# Substitutions in a minibinder against a Stanwilliamsviridae PD(D/E)XK endonuclease domain-containing protein

Target sequence: MDRKTKGRLGELKVLAHLTELGYELYTPFADNSKFDVVAYKNGLLSRVSVKFTSEKTRNGKSWSVTIKQVSRRNDGAVKVDRFDHNAYDILAVYIGPEDRVVLVPTSSFTATTALTIPVMEGDLQV

Starting binder sequence: QYRLTEEQKEYVLALIKESGVELSDDLVQNLFTVFRIFADQNGLDDAEVDNYAEDQVKQFIAMVQ

The predicted pose of the binder on its target:
Amino acid sequence: MDRKTKGRLGELKVLAHLTELGYELYTPFADNSKFDVVAYKNGLLSRVSVKFTSEKTRNGKSWSVTIKQVSRRNDGAVKVDRFDHNAYDILAVYIGPEDRVVLVPTSSFTATTALTIPVMEGDLQV
Amino acid sequence: QYRLTEEQKEYVLALIKESGVELSDDLVQNLFTVFRIFADQNGLDDAEVDNYAEDQVKQFIAMVQ
């Protein structure tokens, strides 16, 4: 699966997940918008950034999620935009191999280029 | 013992309340993952991360029941 198809799959999985949670969903009309979706429920708007991962860290204990944006300008120069914690309320990550969406408050991490999410080694028994 | 920030608490409480009155297995696993991310970002080792996250999930579940 190529990178664009993975990104599309991740977005669809997040939208389905938010729908199951009862959110009304709004997507930006403009293709240059910062956020991928706005989720609304009970008077609260959440600005959502969507990411996909299928790669573990070298030691295999965490999923490695790239959260910076790398793009190419019209003149061919590479642009790197670090994750802006003030532009989003939620980082929504689809973990492909676990078929699982994780909703992460942007206040819960300080990383700007990559986030690690510990691999689920078993269900929490509570 | 590490504690959630006020913003993390607000988000998690809203997520639980918005999911329709009950603590589902999926919501509990999401909560556990968020606490593991928080602990990992604050430098806890692998065993400490899991212990912290389990403790926080149990305390949170007790608080919202």

All structures and outcomes described here are computed predictions rather than measurements.

## Binder helices facing the target's Pro105 region and C-terminal tail

Following p.Val34Ile + p.Ile61Leu, predicted affinity decreases relative to the starting design, which remains the baseline. In that design, binder Val34 (helix 2) rests against target Pro105, and binder Ile61 (helix 3) against target Val126. The variant cannot be placed reliably, so its contacts are unknown. Both substitutions are conservative, but an added carbon or a shifted branch may disturb a close fit.

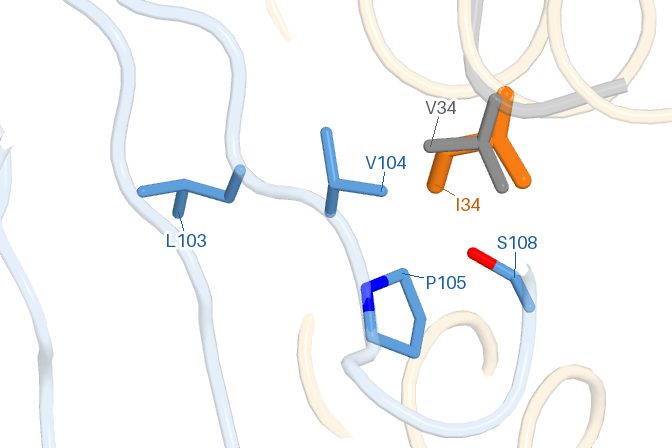
Binder p.Val34Ile near target Leu103, Val104, Pro105 and Ser108, with the old side chain gray, the new one orange and target residues blue. Dashes in these pictures mark polar contacts in a single prediction; the text goes by what most predictions agree on, which may be fewer bonds.

Per the model, binding after p.Tyr11Phe + p.Gln29Met moves downward, and no dependable pose emerges. In the baseline, binder Tyr11 (helix 1) contacts target Ile90 and Pro105, while binder Gln29 (helix 2) lies against target Asp123. Each substitution removes a polar group, and their effects cannot be separated.

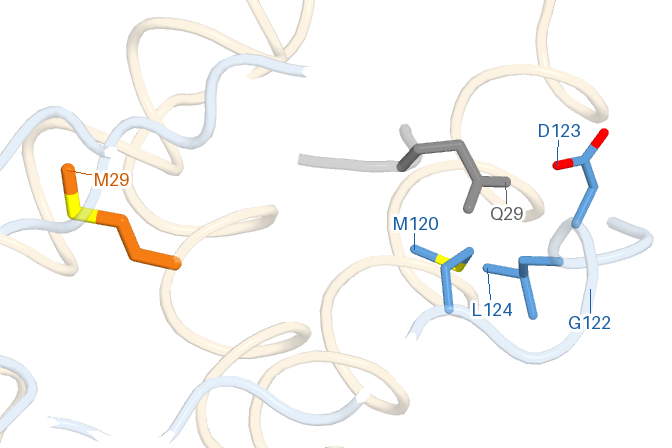
Binder p.Gln29Met, overlaid on the earlier design's pose, near target Met120, Asp123 and Leu124.

Variant p.Phe32His is predicted to be affinity-lowering. Binder Phe32 (helix 2) normally sits against target Met120 and Leu124, whereas the variant's placement is uncertain. A smaller, more polar imidazole probably suits these hydrophobic partners less well than a phenyl ring.

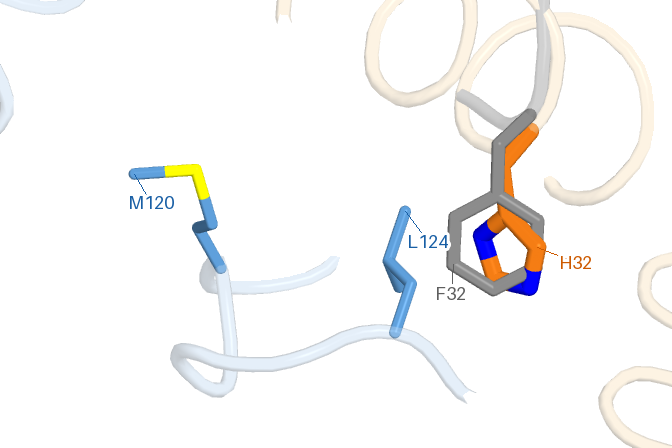
Binder p.Phe32His beside target Met120 and Leu124.

For p.Glu18Pro + p.Glu54Leu, the computed binding outlook is likely negative. Binder Glu18 (helix 1) makes a backbone hydrogen bond to target Lys41 and touches target Asn42, while binder Glu54 (helix 3) contacts target Leu124. The variant yields no trustworthy pose. Proline lacks an amide hydrogen and may distort helix 1, although Leu54 could also contribute.

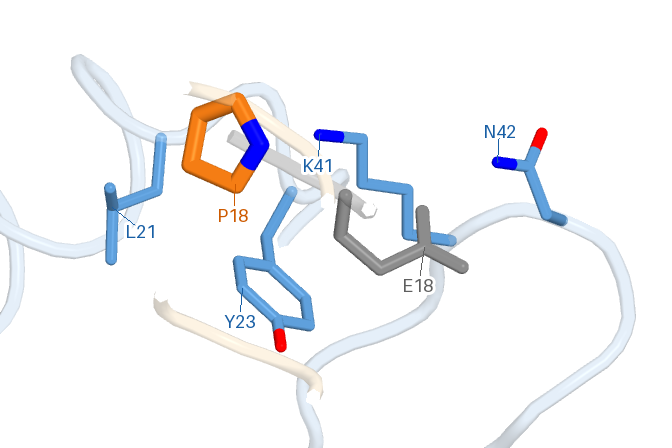
Binder p.Glu18Pro, overlaid on the earlier design's pose, near target Tyr23, Lys41 and Asn42.

Modelling p.Ile61Met suggests essentially unchanged binding. The flexible methionine does not maintain the contact that binder Ile61 makes with target Val126. Elsewhere, binder Asn30 gains contact with target Leu103, and binder Glu18 loses its backbone hydrogen bond to target Lys41. The contact at the target's C-terminus appears dispensable, and the starting design stays as the baseline.

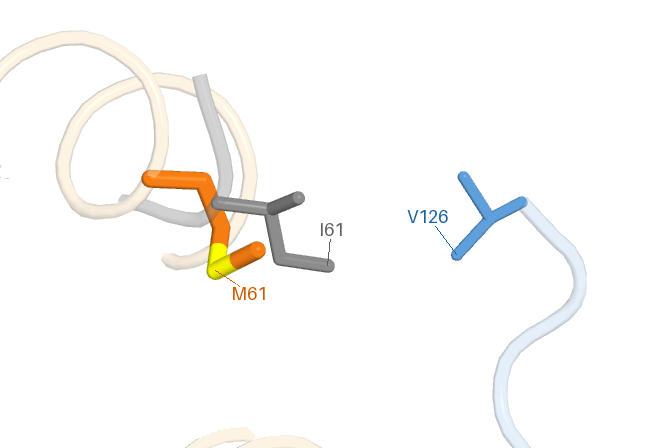
Binder p.Ile61Met near target Val126.

## The end of helix 2 and the interface margins

Substitution p.Asp40His is expected to strengthen the complex and becomes the baseline. Near the end of helix 2, binder Asp40 hydrogen-bonds to target Thr116, whereas His40 lays its ring against both Thr116 and Pro118. The neighbouring binder Gln41 also gains hydrogen bonds to the backbone of target Ser108 and Thr110. The benefit may come from the ring's broader surface, the better-seated glutamine, or both.

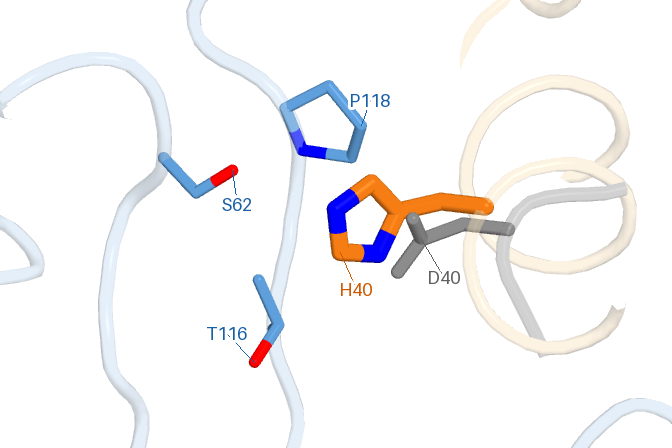
Binder p.Asp40His near target Ser62, Thr116 and Pro118.

Following p.Asp46Asn, predicted affinity is maintained, and the substitution is not retained. Binder Asp46 (helix 3) forms a salt bridge with target Lys61, which the neutral asparagine only grazes. Binder Val28 meanwhile gains contact with target Val126. The ion pair seems to contribute little, as is common for charges that water can readily solvate.

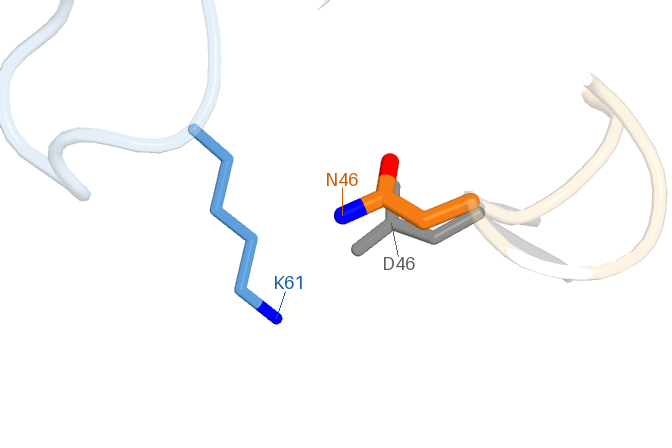
Binder p.Asp46Asn near target Lys61.

Modelled binding after p.Tyr11Phe + p.Glu18Ser moves neither up nor down, so the baseline stands. Binder Phe11 contacts target Ile90, Leu103 and Pro105, where Tyr11 now only brushes the latter two. Binder Ser18 keeps the contact with target Lys41 and adds a backbone hydrogen bond to it. These additions bring no evident benefit. Tolerance of Phe11 here casts suspicion on Met29 in the earlier pair, although the background differs.

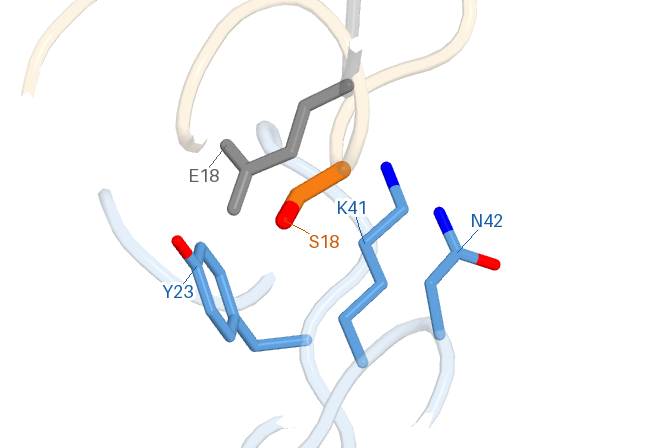
Binder p.Glu18Ser near target Tyr23, Lys41 and Asn42.

Variant p.Ile61Leu is predicted to be affinity-preserving and is not carried forward. Binder Leu61 sits more firmly against target Val126 than Ile61 does. As with methionine, altering this contact matters little. That points tentatively to Ile34 as the liability in the first variant, which was built on a different baseline.

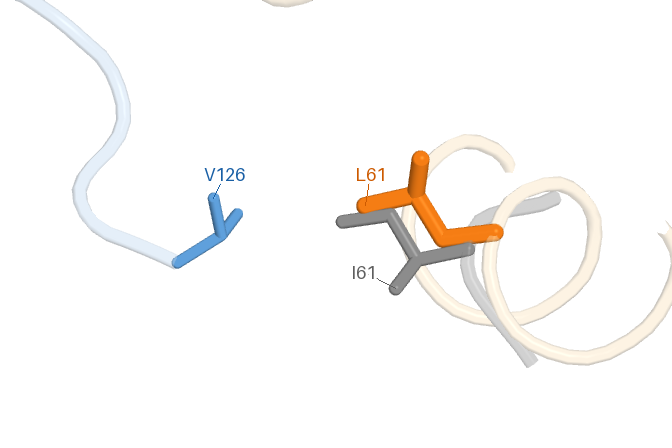
Binder p.Ile61Leu beside target Val126.

## The flanking helices and the binder's N-terminus

For p.Tyr11Leu + p.Val49Trp, the computed binding outlook is strongly positive, and this variant becomes the baseline. Binder Leu11 gives up the faint contacts of Tyr11 with target Leu103 and Pro105. Binder position 49 (helix 3) has no persistent target contact as either valine or tryptophan.

The pose, however, shifts. Binder Leu27 now meets target Leu21, and binder Arg36 forms a salt bridge with target Glu121. Binder Glu18 leaves target Lys41, and binder Gln29 leaves target Asp123 and Leu124. The large gain therefore seems indirect, perhaps arising from altered helix packing, and cannot be assigned to either substitution alone.

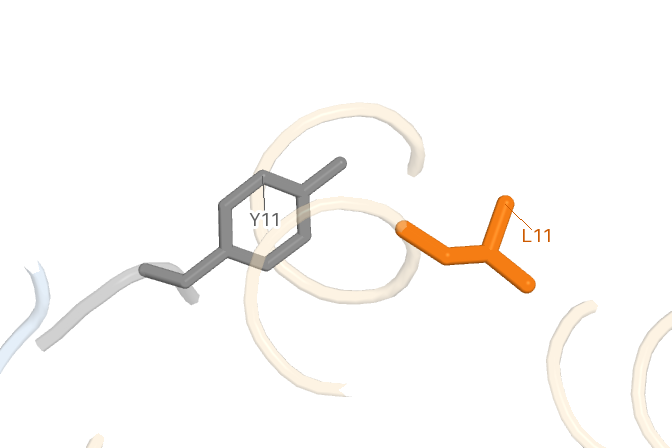
Binder p.Tyr11Leu, with the old binder overlaid on the new pose and no target residue close enough to be drawn.

Modelling p.Tyr2Phe + p.Leu27Val suggests much poorer binding. In the binder's N-terminal loop, Phe2 contacts target Pro118 more fully than Tyr2 does. In helix 2, however, Val27 scarcely reaches target Leu21, and the hydrogen bond from binder Gln56 to target Ser108 disappears. Shortening the leucine plausibly loosens a useful hydrophobic contact, but loss of the tyrosine hydroxyl may also matter.

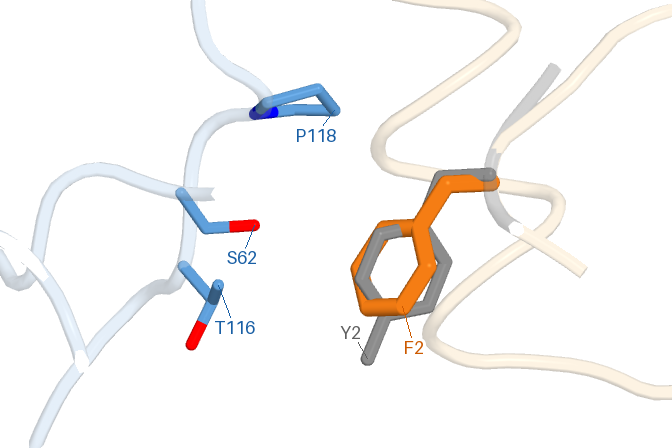
Binder p.Tyr2Phe near target Ser62, Thr116 and Pro118.

The pair p.Asp25Glu + p.Gln59Lys is expected to leave the complex about as stable as before and is not retained. Binder Glu25 (helix 2) loses the contact that Asp25 makes with target Leu124. Binder Lys59 (helix 3) still touches target Ser107 but lacks the hydrogen bond made by Gln59. Neither interaction appears essential, unless the two effects offset each other.

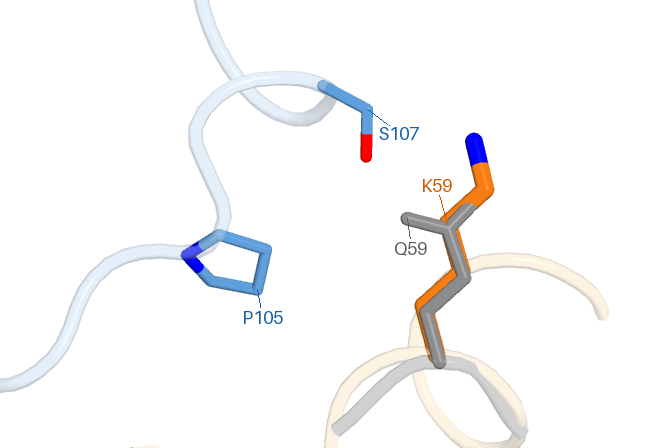
Binder p.Gln59Lys near target Pro105 and Ser107.

## Helix 2 along the target's strands

Following p.Asn30Met + p.Arg36Glu, predicted affinity decreases sharply, and the binder can no longer be positioned with confidence. In the baseline, binder Asn30 contacts target Val102 and Leu103 and hydrogen-bonds to the Leu103 backbone. Binder Arg36 lies against target Pro118, hydrogen-bonds to the Val119 backbone and pairs with Glu121. Methionine cannot reproduce the asparagine's hydrogen bond, and glutamate would bring a like charge near target Glu121. Either could account for the loss.

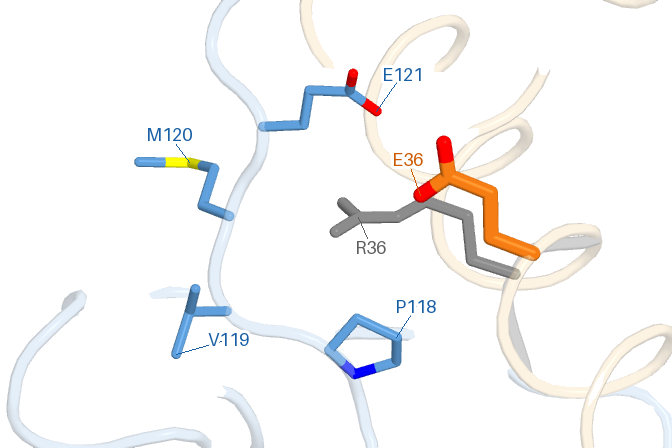
Binder p.Arg36Glu, overlaid on the earlier design's pose, near target Pro118, Val119 and Glu121.

Per the model, binding after p.Arg36Gln moves upward, making this the baseline. Binder Gln36 keeps the contact with target Pro118 but gives up the arginine's bonds to target Val119 and Glu121. Binder Gln1 gains hydrogen bonds to target Ser62 and Thr116, while binder His40 loses one to Thr116 and binder Ile37 loses contact with target Leu115.

The salt bridge is thus unnecessary in the model. A shorter, neutral side chain may let the binder's N-terminus settle against the target. The result also suggests that losing arginine does not by itself explain the preceding variant.

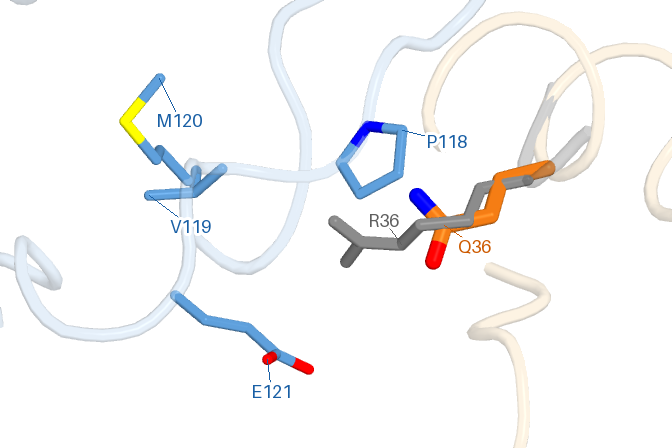
Binder p.Arg36Gln near target Pro118, Val119 and Glu121.

Variant p.His40Asp + p.Trp49Val is predicted to be affinity-enhancing and becomes the baseline, restoring two starting residues. Binder position 40 only skims target Thr116 with either side chain, and position 49 still has no lasting target contact. Binder Thr33 gains contact with target Pro118, and binder Gln41 gains contact with target Leu115 and a hydrogen bond to target Thr110. Binder Gln1 loses some contact with target Ser62, and binder Gln56 loses its hydrogen bond to target Ser108.

Helix 2 may sit better, but neither reversion is isolated. The earlier advantage of His40 appears to depend on context, and the dispensability of Trp49 makes Leu11 the likelier source of the earlier large gain.

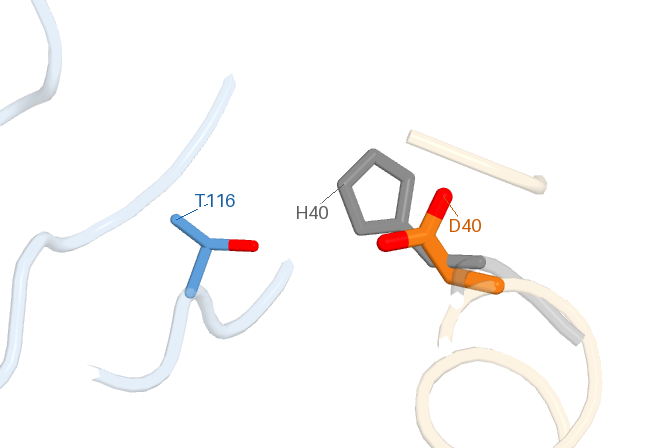
Binder p.His40Asp near target Thr116.

For p.Arg3Pro + p.Gln41Glu, the computed binding outlook is strongly negative. Binder Arg3 hydrogen-bonds to the backbone of target Lys61 and Val119 and contacts target Pro118, all of which proline forfeits. Binder Glu41 keeps the contacts with target Phe109 and Leu115 and the bonds to the Thr110 and Ala111 backbone, but loses a further hydrogen bond to Thr110. Binder Gln1 also releases target Thr116, and binder Thr33 releases target Pro118. Detachment of the N-terminal loop is a plausible cause, though placing a charge beside hydrophobic residues may add to it.

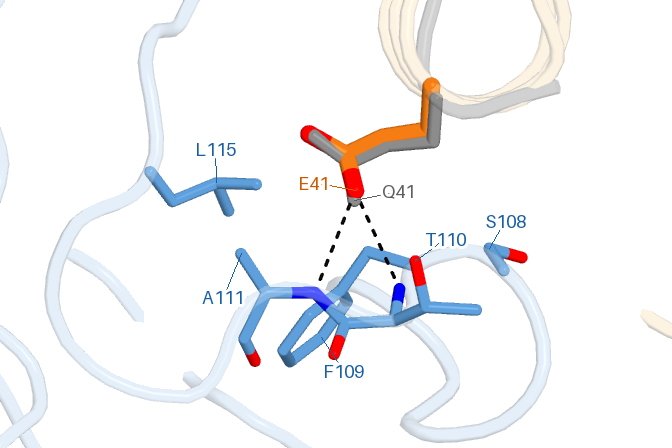
Binder p.Gln41Glu near target Phe109, Thr110, Ala111 and Leu115.

Modelling p.Asn30Asp + p.Val34Thr suggests far poorer binding. Binder Asp30 forms a salt bridge with target Arg100 but abandons target Val102 and Leu103, including the backbone hydrogen bond. Binder Thr34 leaves target Pro105 and only brushes Val102 and Leu103. Binder Gln41 loses a hydrogen bond to target Thr110, while binder Val64 gains contact with target Leu21. Aspartate lacks asparagine's side-chain donor, and threonine puts a hydroxyl beside a nonpolar surface. The new ion pair apparently cannot compensate.

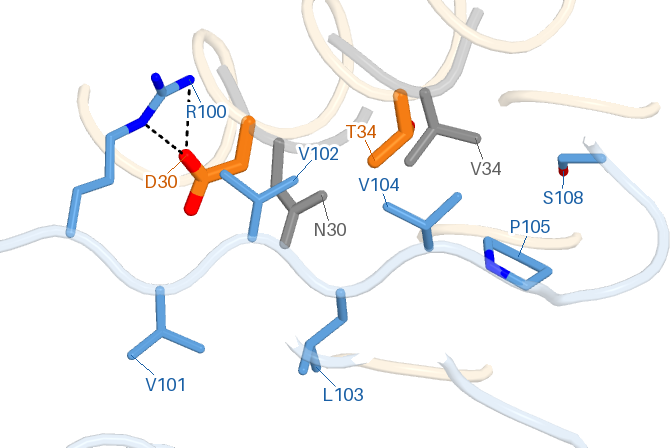
Binder p.Asn30Asp + p.Val34Thr near target Arg100, Val102, Leu103 and Pro105.

Substitution p.Thr33Ser is expected to leave the complex essentially unchanged and is not retained. Binder Ser33 preserves the hydrogen bond to target Arg100 but, lacking the methyl group, loses contact with target Val102 and Pro118. Binder Gln1 gains contact with target Thr116. The hydroxyl seems to be sufficient here.

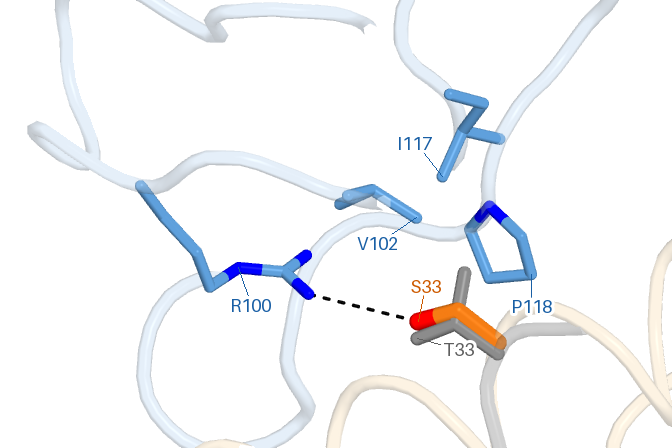
Binder p.Thr33Ser near target Arg100, Val102 and Pro118.

Following p.Asn30Tyr + p.Ile37Leu, predicted affinity decreases steeply, with no reliable pose. In the baseline, binder Ile37 fits against target Val104 and Ile117, and leucine's different branching may fit less well. Tyrosine is much bulkier than binder Asn30 and is unlikely to reproduce its bond to the target Leu103 backbone. Every variant replacing Asn30 is predicted to bind far worse, although each also carries a second substitution.

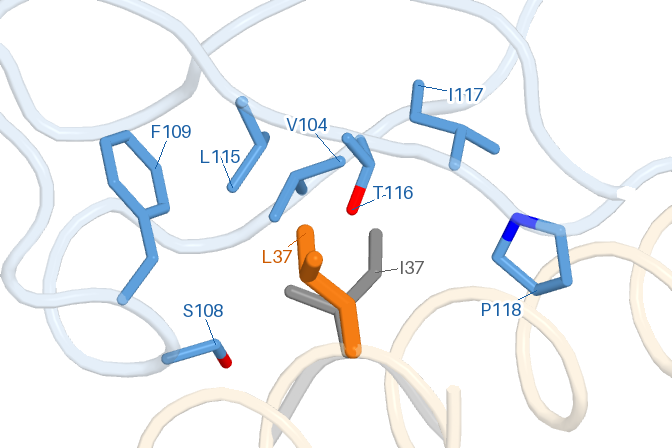
Binder p.Ile37Leu, overlaid on the earlier design's pose, near target Val104, Phe109, Leu115 and Ile117.

## The interface as a whole

The best design overall is the baseline reached with p.His40Asp + p.Trp49Val. It differs from the start only by p.Tyr11Leu + p.Arg36Gln, has a confidently modelled interface, and is predicted to bind far better.

Final binder sequence: QYRLTEEQKELVLALIKESGVELSDDLVQNLFTVFQIFADQNGLDDAEVDNYAEDQVKQFIAMVQ

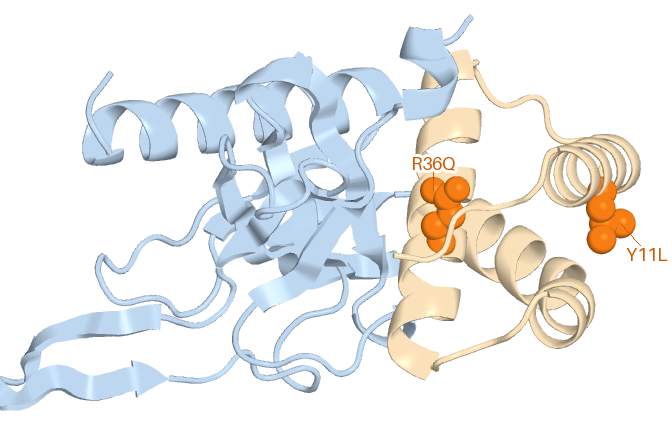
The final complex, with the target pale blue, the binder pale orange and side chains that differ from the start shown as orange spheres.

The predictions favor a binder whose helix 2 combines snug hydrophobic contacts with neutral polar groups. The hydrophobic contacts come from binder Leu27 against target Leu21, Val34 against target Pro105, and Ile37 against target Val104 and Ile117. Among the binder's polar residues, Asn30 bonds to the target Leu103 backbone, a small hydroxyl residue at 33 engages target Arg100, Gln36 covers target Pro118, and Gln41 bonds to the target's Thr110–Ala111 loop.

On either side, binder Gln1 and Arg3 hold the target's Lys61–Ser62 and Thr116–Val119 segments, and binder Met63 rests on target Ile90, Leu103 and Pro105. Leucine is favored at binder position 11, apparently for an indirect effect on the pose. Binder positions 25, 46, 59 and 61 tolerate the substitutions tested in modelled binding.

The predictions argue against histidine at binder position 32 in the starting pose. With less certainty, because the substitutions are paired, they also disfavor replacing binder Asn30, reshaping positions 27, 34 or 37, introducing proline at 3 or 18, and placing acidic residues at 36 or 41. Salt bridges appear less valuable on this target than a well-seated helix with hydrogen bonds to the target backbone.